Changing a nanobody at the strands of a DUF6516 protein

The target was a DUF6516 family protein from Thermodesulfobacteriota: MLIEEYFRHIGQTIEESCSIINSQLVNDKRSLYIGFIEGKLIFLNGSSLRFMEFVNLKAETKRYKYSYHYQDSDDKLVFRYDMAPHHQEVRTFPHHKHTATGDIIESTAPSLAEVLEEIEDFSE

The starting binder was a nanobody: EVQLVESGGGLVQAGGSLRLSCAASGFTISTNNMTWYRQAPGKEREWVAAIKSDGSAHYADSVKGRFTISRDNSKNTVYLQMNSLKPEDTAVYYCNVYLNEEGLLSKQYWGQGTQVTVSS

The two are predicted to dock like this:
């Protein structure tokens, strides 16, 4: 898969969501297989998701870095997934999830589609 | 200057119909998601319907099958056709858009609203 195809897939995932009322995406192709994408999505209930991914589609671990930061309509954190050098105590380091209560828990690296599914479960 | 101007509200009997219009200026509706909200006295503003830039329409459960959102890109105007109106639909109806700015920022714009009153 080329990086431009990956970016197009991200865009299609956003377009297919019925709960997103506004989106803005910025991407930067670094090579055929390497790039950066970030975005901000606003949902029907006024909540928002800010995300970024830095990927190499030829690497064994494709995502070098990512974050998904979901806030409610009052800009209070609902959850965040990221890769950071902190919290080496979790088994899935460097992958972890921040909860609304500030807890750090184990997490696998989610796709944008999986994050959007989680968000839709909150809005039901 | 971005402006949204709603019209078409009024007093109608239960079971009746109204068509609301939202005339937009300062931006192009065809490349943006356009949304209707409503607010009844003493209640929180609630989402009613949206038409996305791709033309797809989405509705709150309380209005599905009765309301239809549409647009006329040549007039830069969004419509809300409201059929089988109930007293519970009594509210001020607002149209709304988010417009993108630099730095992954967006700004929300509201119209002045149009009153819909459904008598029993």
């Amino acid at each position: 898969m080329l990086i431009e195809e990956y970016f197009r897939h991200i865009g299609q995932t956003i377009e297919e969501s019925c709960s997103i009322i506004n989106s803005q995406l910025v991407n930067d192709k670094r090579s055929l297989y390497i790039g950066f994408i970030e975005g901000k999505l606003i949902f029907l209930n006024g909540s928002s998701l800010r995300f970024m991914e830095f990927v190499n589609l030829k690497a064994e671990t494709k995502r070098y870095k990512y974050s998904y930061h979901y806030q409610d309509s009052d800009d209070k954190l609902v959850f965040r997934y990221d890769m950071a050098p902190h919290h080496q105590e979790v088994r899935t380091f460097p992958h972890h999830k921040h909860t609304a209560t500030g807890d750090i828990i184990e997490s696998t690296a989610p796709s944008l589609a999986e994050v959007l599914e989680e968000i839709e479960d909150f809005s039901e | 200057e971005v402006q949204l101007v709603e019209s078409g509200g009024g007093l109608v009997q239960a079971g009746g119909s109204l068509r609301l219009s939202c005339a937009a200026s300062g931006f192009t509706i065809s490349t943006n998601n356009m949304t209707w909200y409503r607010q009844a006295p003493g209640k929180e503003r609630e989402w009613v319907a949206a038409i996305k830039s791709d033309g797809s329409a989405h509705y709150a459960d309380s209005v599905k099958g009765r309301f239809t959102i549409s647009r006329d890109n040549s007039k830069n105007t969004v419509y809300l056709q409201m059929n089988s109106l109930k007293p519970e639909d009594t509210a001020v109806y607002y149209c709304n858009v988010y417009l993108n700015e630099e730095g992954l920022l967006s700004k929300q714009y509201w119209g002045q609203g149009t009153q819909v009153t459904v008598s029993s």

The site comprised target strand residues I21 to Q24, V26, E38 to K40, I42 and R50, and loop residues S17, C18, I20, L44 and N45. The nanobody's third binding loop, CDR3, lay against the strands, while CDR1 met target I21, and CDR2 and the framework reached the target's loops. Numbering is sequential along each chain, with no antibody scheme.

All structures and outcomes here were computed, and none was measured in an experiment. Each mutant carried several binder changes and was compared with the reference, the best design up to that point.

The first mutant changed N to D at position 33, Y to I at 98 and L to F at 105. The modelled interface deteriorated sharply. Binder N33 had hydrogen-bonded to the backbone of target I21, while binder Y98 had rested against target I21, N22 and I42. The mutant could not be placed reliably on the target, so its contacts were unknown, and the starting design remained the reference.

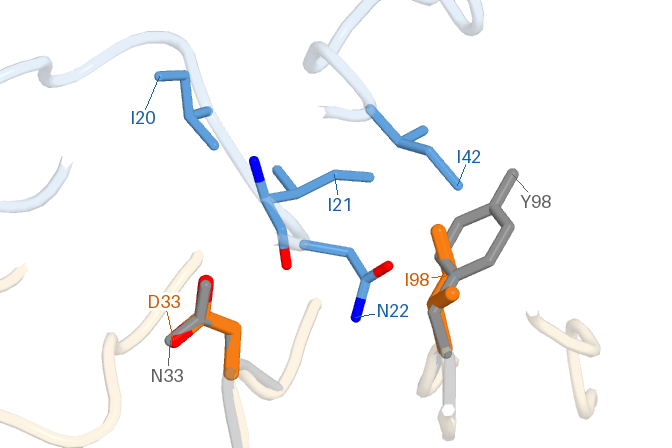
Y to I at 98 and N to D at 33 are overlaid on the reference pose, with old side chains gray, new ones orange and target I21, N22 and I42 blue. Throughout, dashed lines are the polar contacts of just the one model drawn; the text follows the consensus of the predictions, so the two can differ.

Next came N to D at position 100, G to N at 103 and L to I at 104. The modelled interface deteriorated badly, leaving no dependable pose. Binder N100 had hydrogen-bonded to target N22 and the backbone of S23. Aspartate lacks the amide's hydrogen-bond donor, which may have mattered.

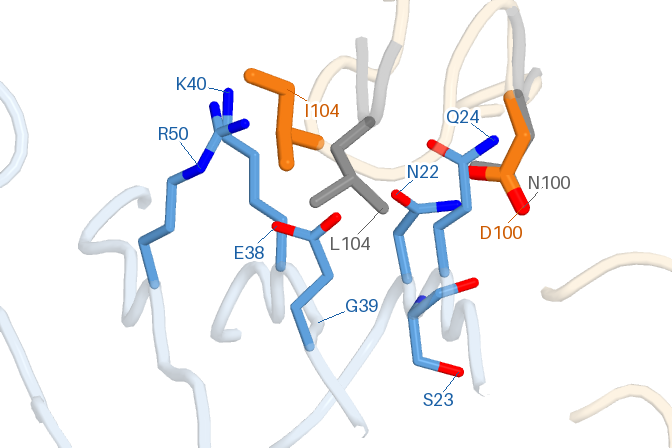
L to I at 104 and N to D at 100 are overlaid near target N22, Q24 and E38.

With K to E at position 52 and L to I at 105, the modelled interface deteriorated greatly. Binder K52 had hydrogen-bonded to the backbone of target S17, a contact that plausibly depended on lysine's reach and amino tip. No trustworthy arrangement emerged to confirm this.

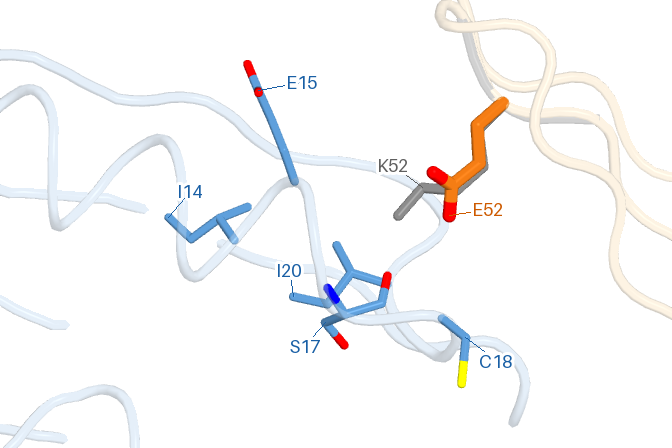
K to E at 52 is overlaid beside target S17 and I20.

Changing D to E at position 54, L to M at 105 and S to K at 106 made the modelled interface deteriorate severely. Binder D54 and S106 had only grazed the target, and L105 had bonded to target Q24 through its own backbone. Those contacts did not explain why the pose became uncertain.

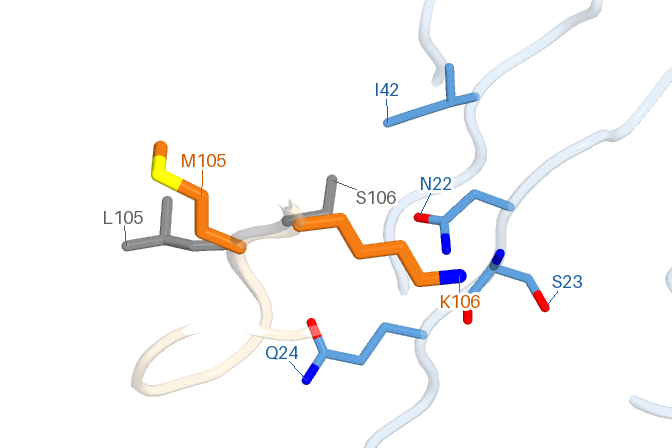
L to M at 105 and S to K at 106 are overlaid near target Q24 and I42.

Another mutant combined D to N at position 54, H to Y at 58 and L to P at 104. The modelled interface deteriorated steeply, with no credible placement. Binder L104 had nestled against target Q24, E38, G39 and R50, and its backbone had hydrogen-bonded to Q24. Proline may have disturbed both roles.

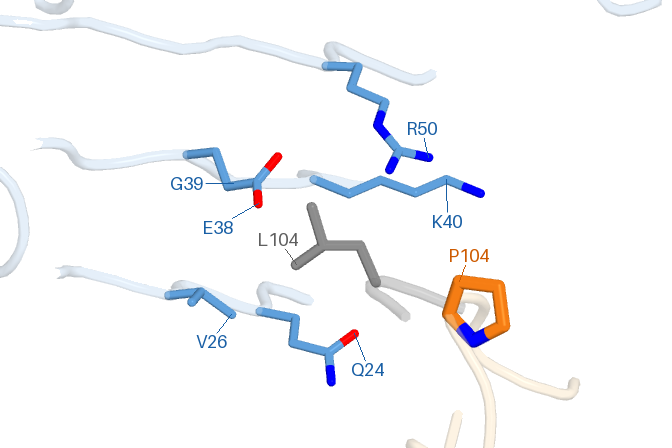
L to P at 104 is overlaid among target Q24, E38 and R50.

After L to M at position 104, L to Y at 105 and S to N at 106, the modelled interface deteriorated heavily and the pose was unresolved. The backbone of this binder stretch had held target Q24. Methionine kept position 104 hydrophobic, but perhaps could not reproduce leucine's branched shape.

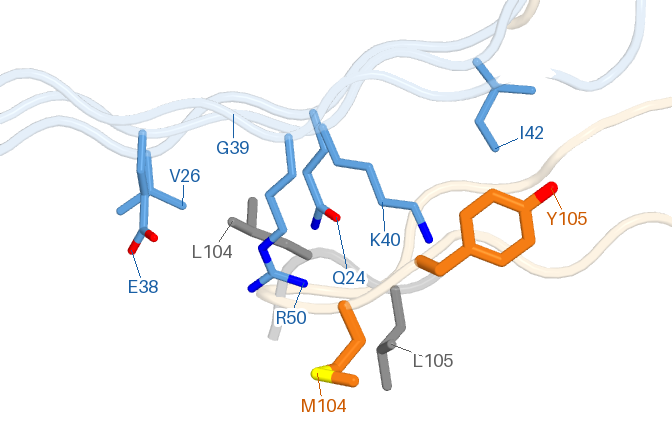
L to M at 104 and L to Y at 105 are overlaid near target Q24 and K40.

Pairing M to F at position 34 with H to Y at 58 caused the modelled interface to deteriorate drastically. Binder H58 had leaned on target C18, while binder M34 had made no lasting contact. That methionine usually points into a nanobody's core, so the lack of a clear pose might reflect an indirect effect on CDR1.

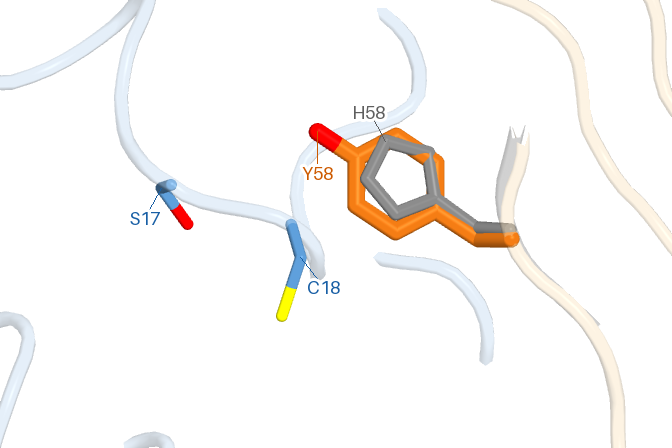
H to Y at 58 is overlaid beside target S17 and C18.

The next pair was Y to S at position 98 and G to D at 103. The modelled interface deteriorated sharply, and the binder's placement became doubtful. Serine removed the ring that had covered target I21, N22 and I42. Losing the glycine, which had brushed target R50, may also have restricted the loop.

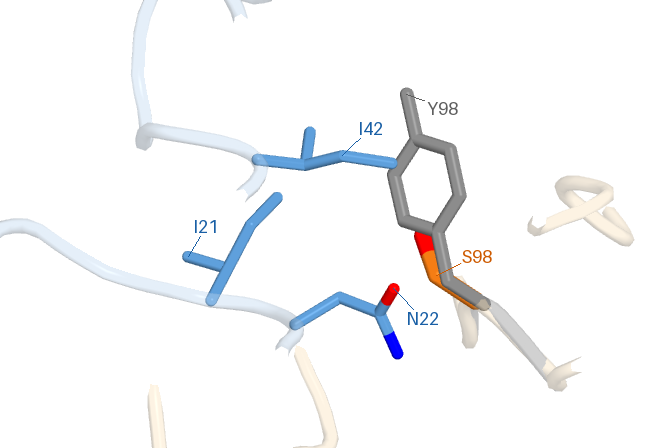
Y to S at 98 is overlaid against target I21, N22 and I42.

Under Y to F at position 98 and L to V at 104, the modelled interface deteriorated severely. Both changes were conservative, one removing a hydroxyl and the other shortening a hydrophobic side chain. Yet both altered residues lying against the target's strands, and with no reliable pose, neither could be singled out.

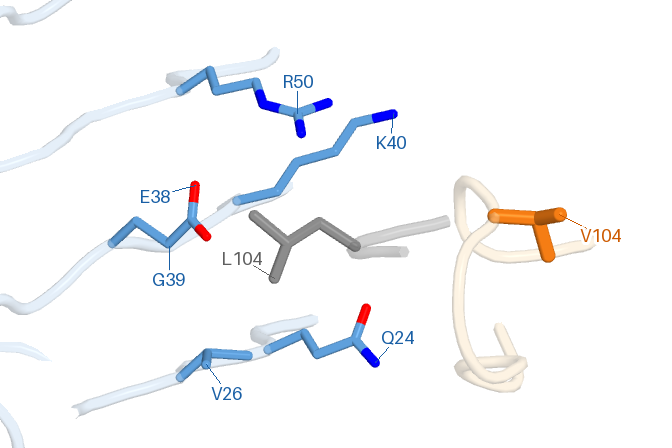
L to V at 104 is overlaid among target Q24, G39 and R50.

H to N at position 58 then accompanied L to I at 104, and the modelled interface deteriorated greatly. Isoleucine matches leucine in size but branches nearer the backbone, which might fit poorly beside target G39. The pose was uncertain, however, and the change near target C18 could also have contributed.

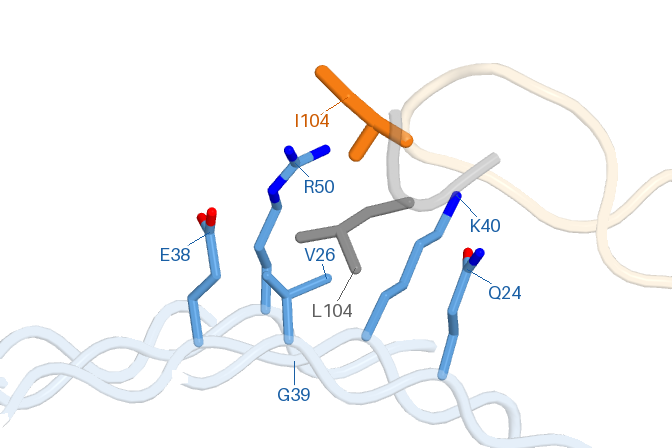
L to I at 104 is overlaid near target E38, G39 and K40.

When N to D at position 33 was joined by G to S at 103, the modelled interface deteriorated badly, giving no convincing pose. Aspartate would put a charge where a neutral amide had met the backbone of target I21. That was a plausible cost, though inseparable from the loss of glycine.

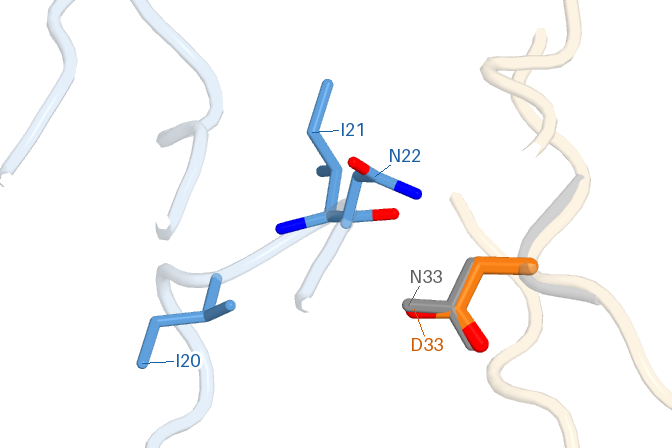
N to D at 33 is overlaid beside target I20, I21 and N22.

A mutant with K to E at position 52 and L to F at 104 followed. Its modelled interface deteriorated steeply, and its contacts could not be established. It reversed the binder's charge beside target S17 and introduced a ring that may have been too bulky for leucine's place near target G39.

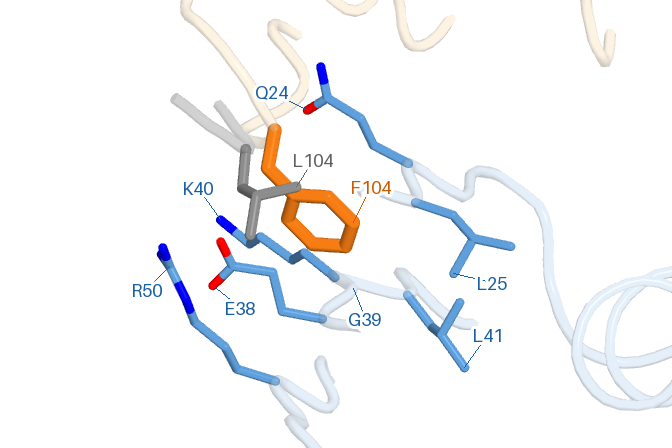
L to F at 104 is overlaid among target Q24, G39 and R50.

Changing Y to L at position 98 and N to Q at 100 made the modelled interface deteriorate drastically, without a settled pose. Leucine lacks tyrosine's broad, flat face. Glutamine kept the amide, but its extra length may have misaligned the hydrogen bonds to target N22 and S23.

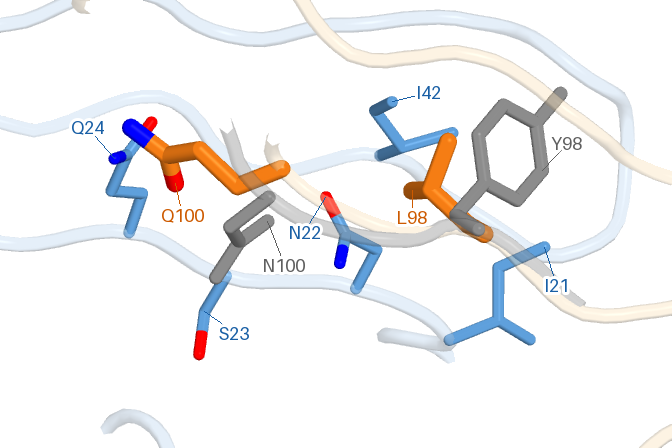
Y to L at 98 and N to Q at 100 are overlaid near target N22, S23 and I42.

Next came H to P at position 58 and S to I at 106. The modelled interface improved, and this mutant became the reference. Where serine had only skimmed target N22 and I42, isoleucine settled against both and against K40. Proline gave up histidine's fuller contact with target C18, lightly touching C18 and L44. The added nonpolar packing at 106 seemed the likelier source of the gain, although neither change was tested alone.

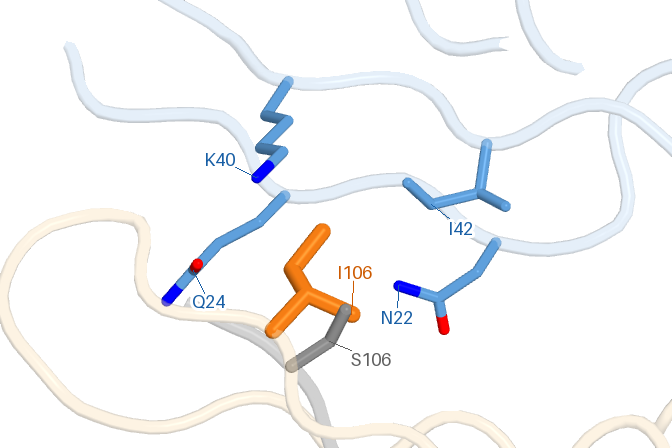
S to I at 106 is shown with target N22, Q24, K40 and I42.

On that background, K to R at position 52, Y to T at 98 and N to D at 100 made the modelled interface deteriorate heavily. In the reference, binder K52 had bonded to the backbones of target S17 and I20. Arginine preserved the charge but altered the geometry, while the other changes removed a ring and an amide that had faced target N22. Any of these could explain the unreliable placement.

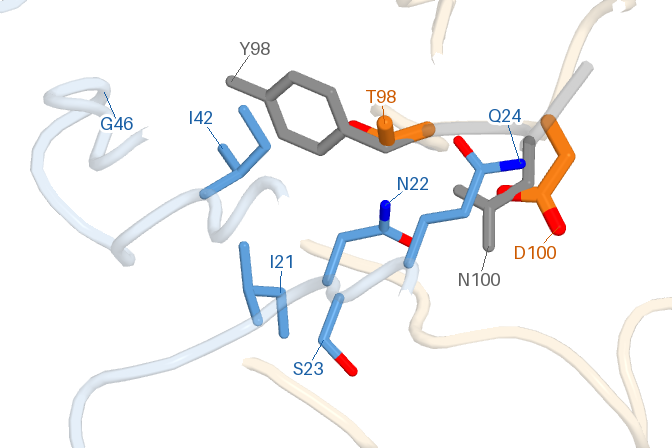
Y to T at 98 and N to D at 100 are overlaid near target I21, N22 and S23.

With D to S at position 54, E to P at 102 and L to N at 105, the modelled interface improved, and all three changes entered the reference. Proline made a glancing contact with target Q24, where glutamate had made no steady one. Position 54 still had no lasting contact, and position 105 kept its backbone bond to target Q24. The contacts explained little, though proline may have steadied CDR3.

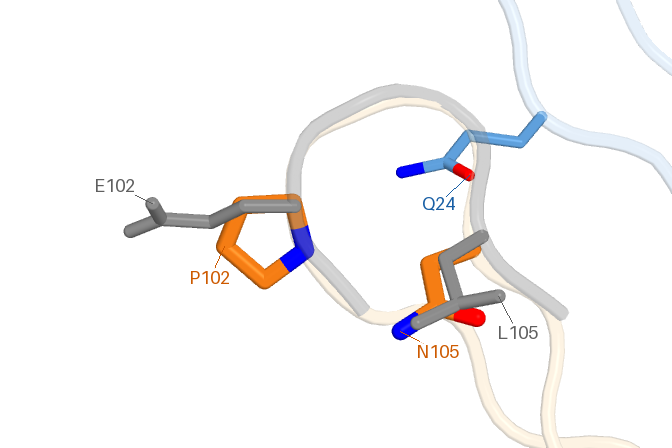
L to N at 105 and E to P at 102 are shown with target Q24.

N to L at position 33, K to R at 52 and L to F at 104 were then combined. The modelled interface deteriorated sharply, no dependable pose was found, and the reference stood. Leucine's side chain could not hydrogen-bond to target I21, and phenylalanine may have crowded a patch where binder L104 had by now also reached target V26.

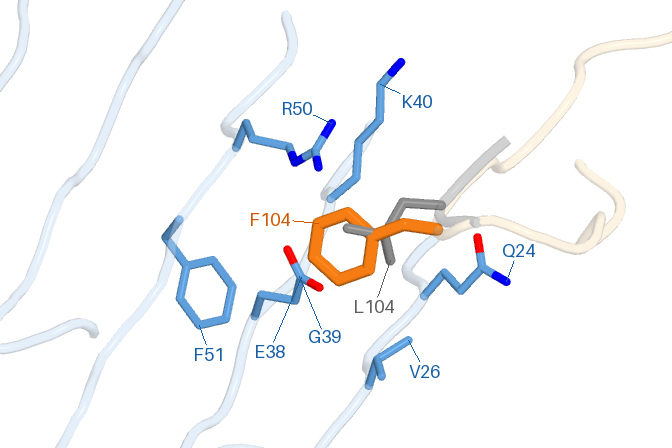
L to F at 104 is overlaid among target Q24, V26 and R50.

The best design overall carried H to P at position 58 and S to I at 106, together with D to S at 54, E to P at 102 and L to N at 105. Its modelled interface improved greatly over the start, though the prediction was only moderately confident.

Its sequence was: EVQLVESGGGLVQAGGSLRLSCAASGFTISTNNMTWYRQAPGKEREWVAAIKSSGSAPYADSVKGRFTISRDNSKNTVYLQMNSLKPEDTAVYYCNVYLNEPGLNIKQYWGQGTQVTVSS

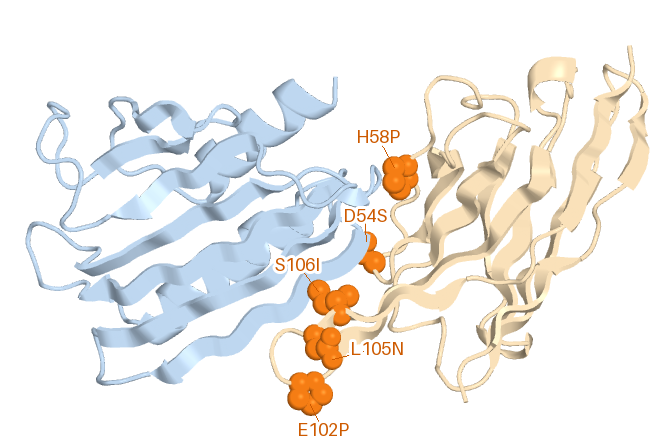
The whole final complex is shown with the target pale blue, the binder pale orange and the changed side chains as orange spheres.

The predictions favored a binder that combined hydrogen bonds along target I21 to Q24 with close packing on the neighbouring strands. That meant short, neutral amides at binder positions 33 and 100, tyrosine at 98 over target I21, N22 and I42, and leucine at 104 against target Q24, V26, E38, G39 and R50. A hydrophobic side chain at 106 appeared to suit target I42 and K40. The binder's backbone at 101, 104 and 105 held target Q24. At the target's loops, binder K52 bonded to the backbones of S17 and I20, while binder Y37, W47 and P58 engaged target L44.

The predictions disfavored every mutant that replaced binder N33, K52, Y98, N100, G103 or L104, even with a close chemical relative. Since changes always came in groups, none of those residues was shown to be essential by itself. The pattern nevertheless favored leaving them intact and changing nearby positions whose side chains contributed little contact.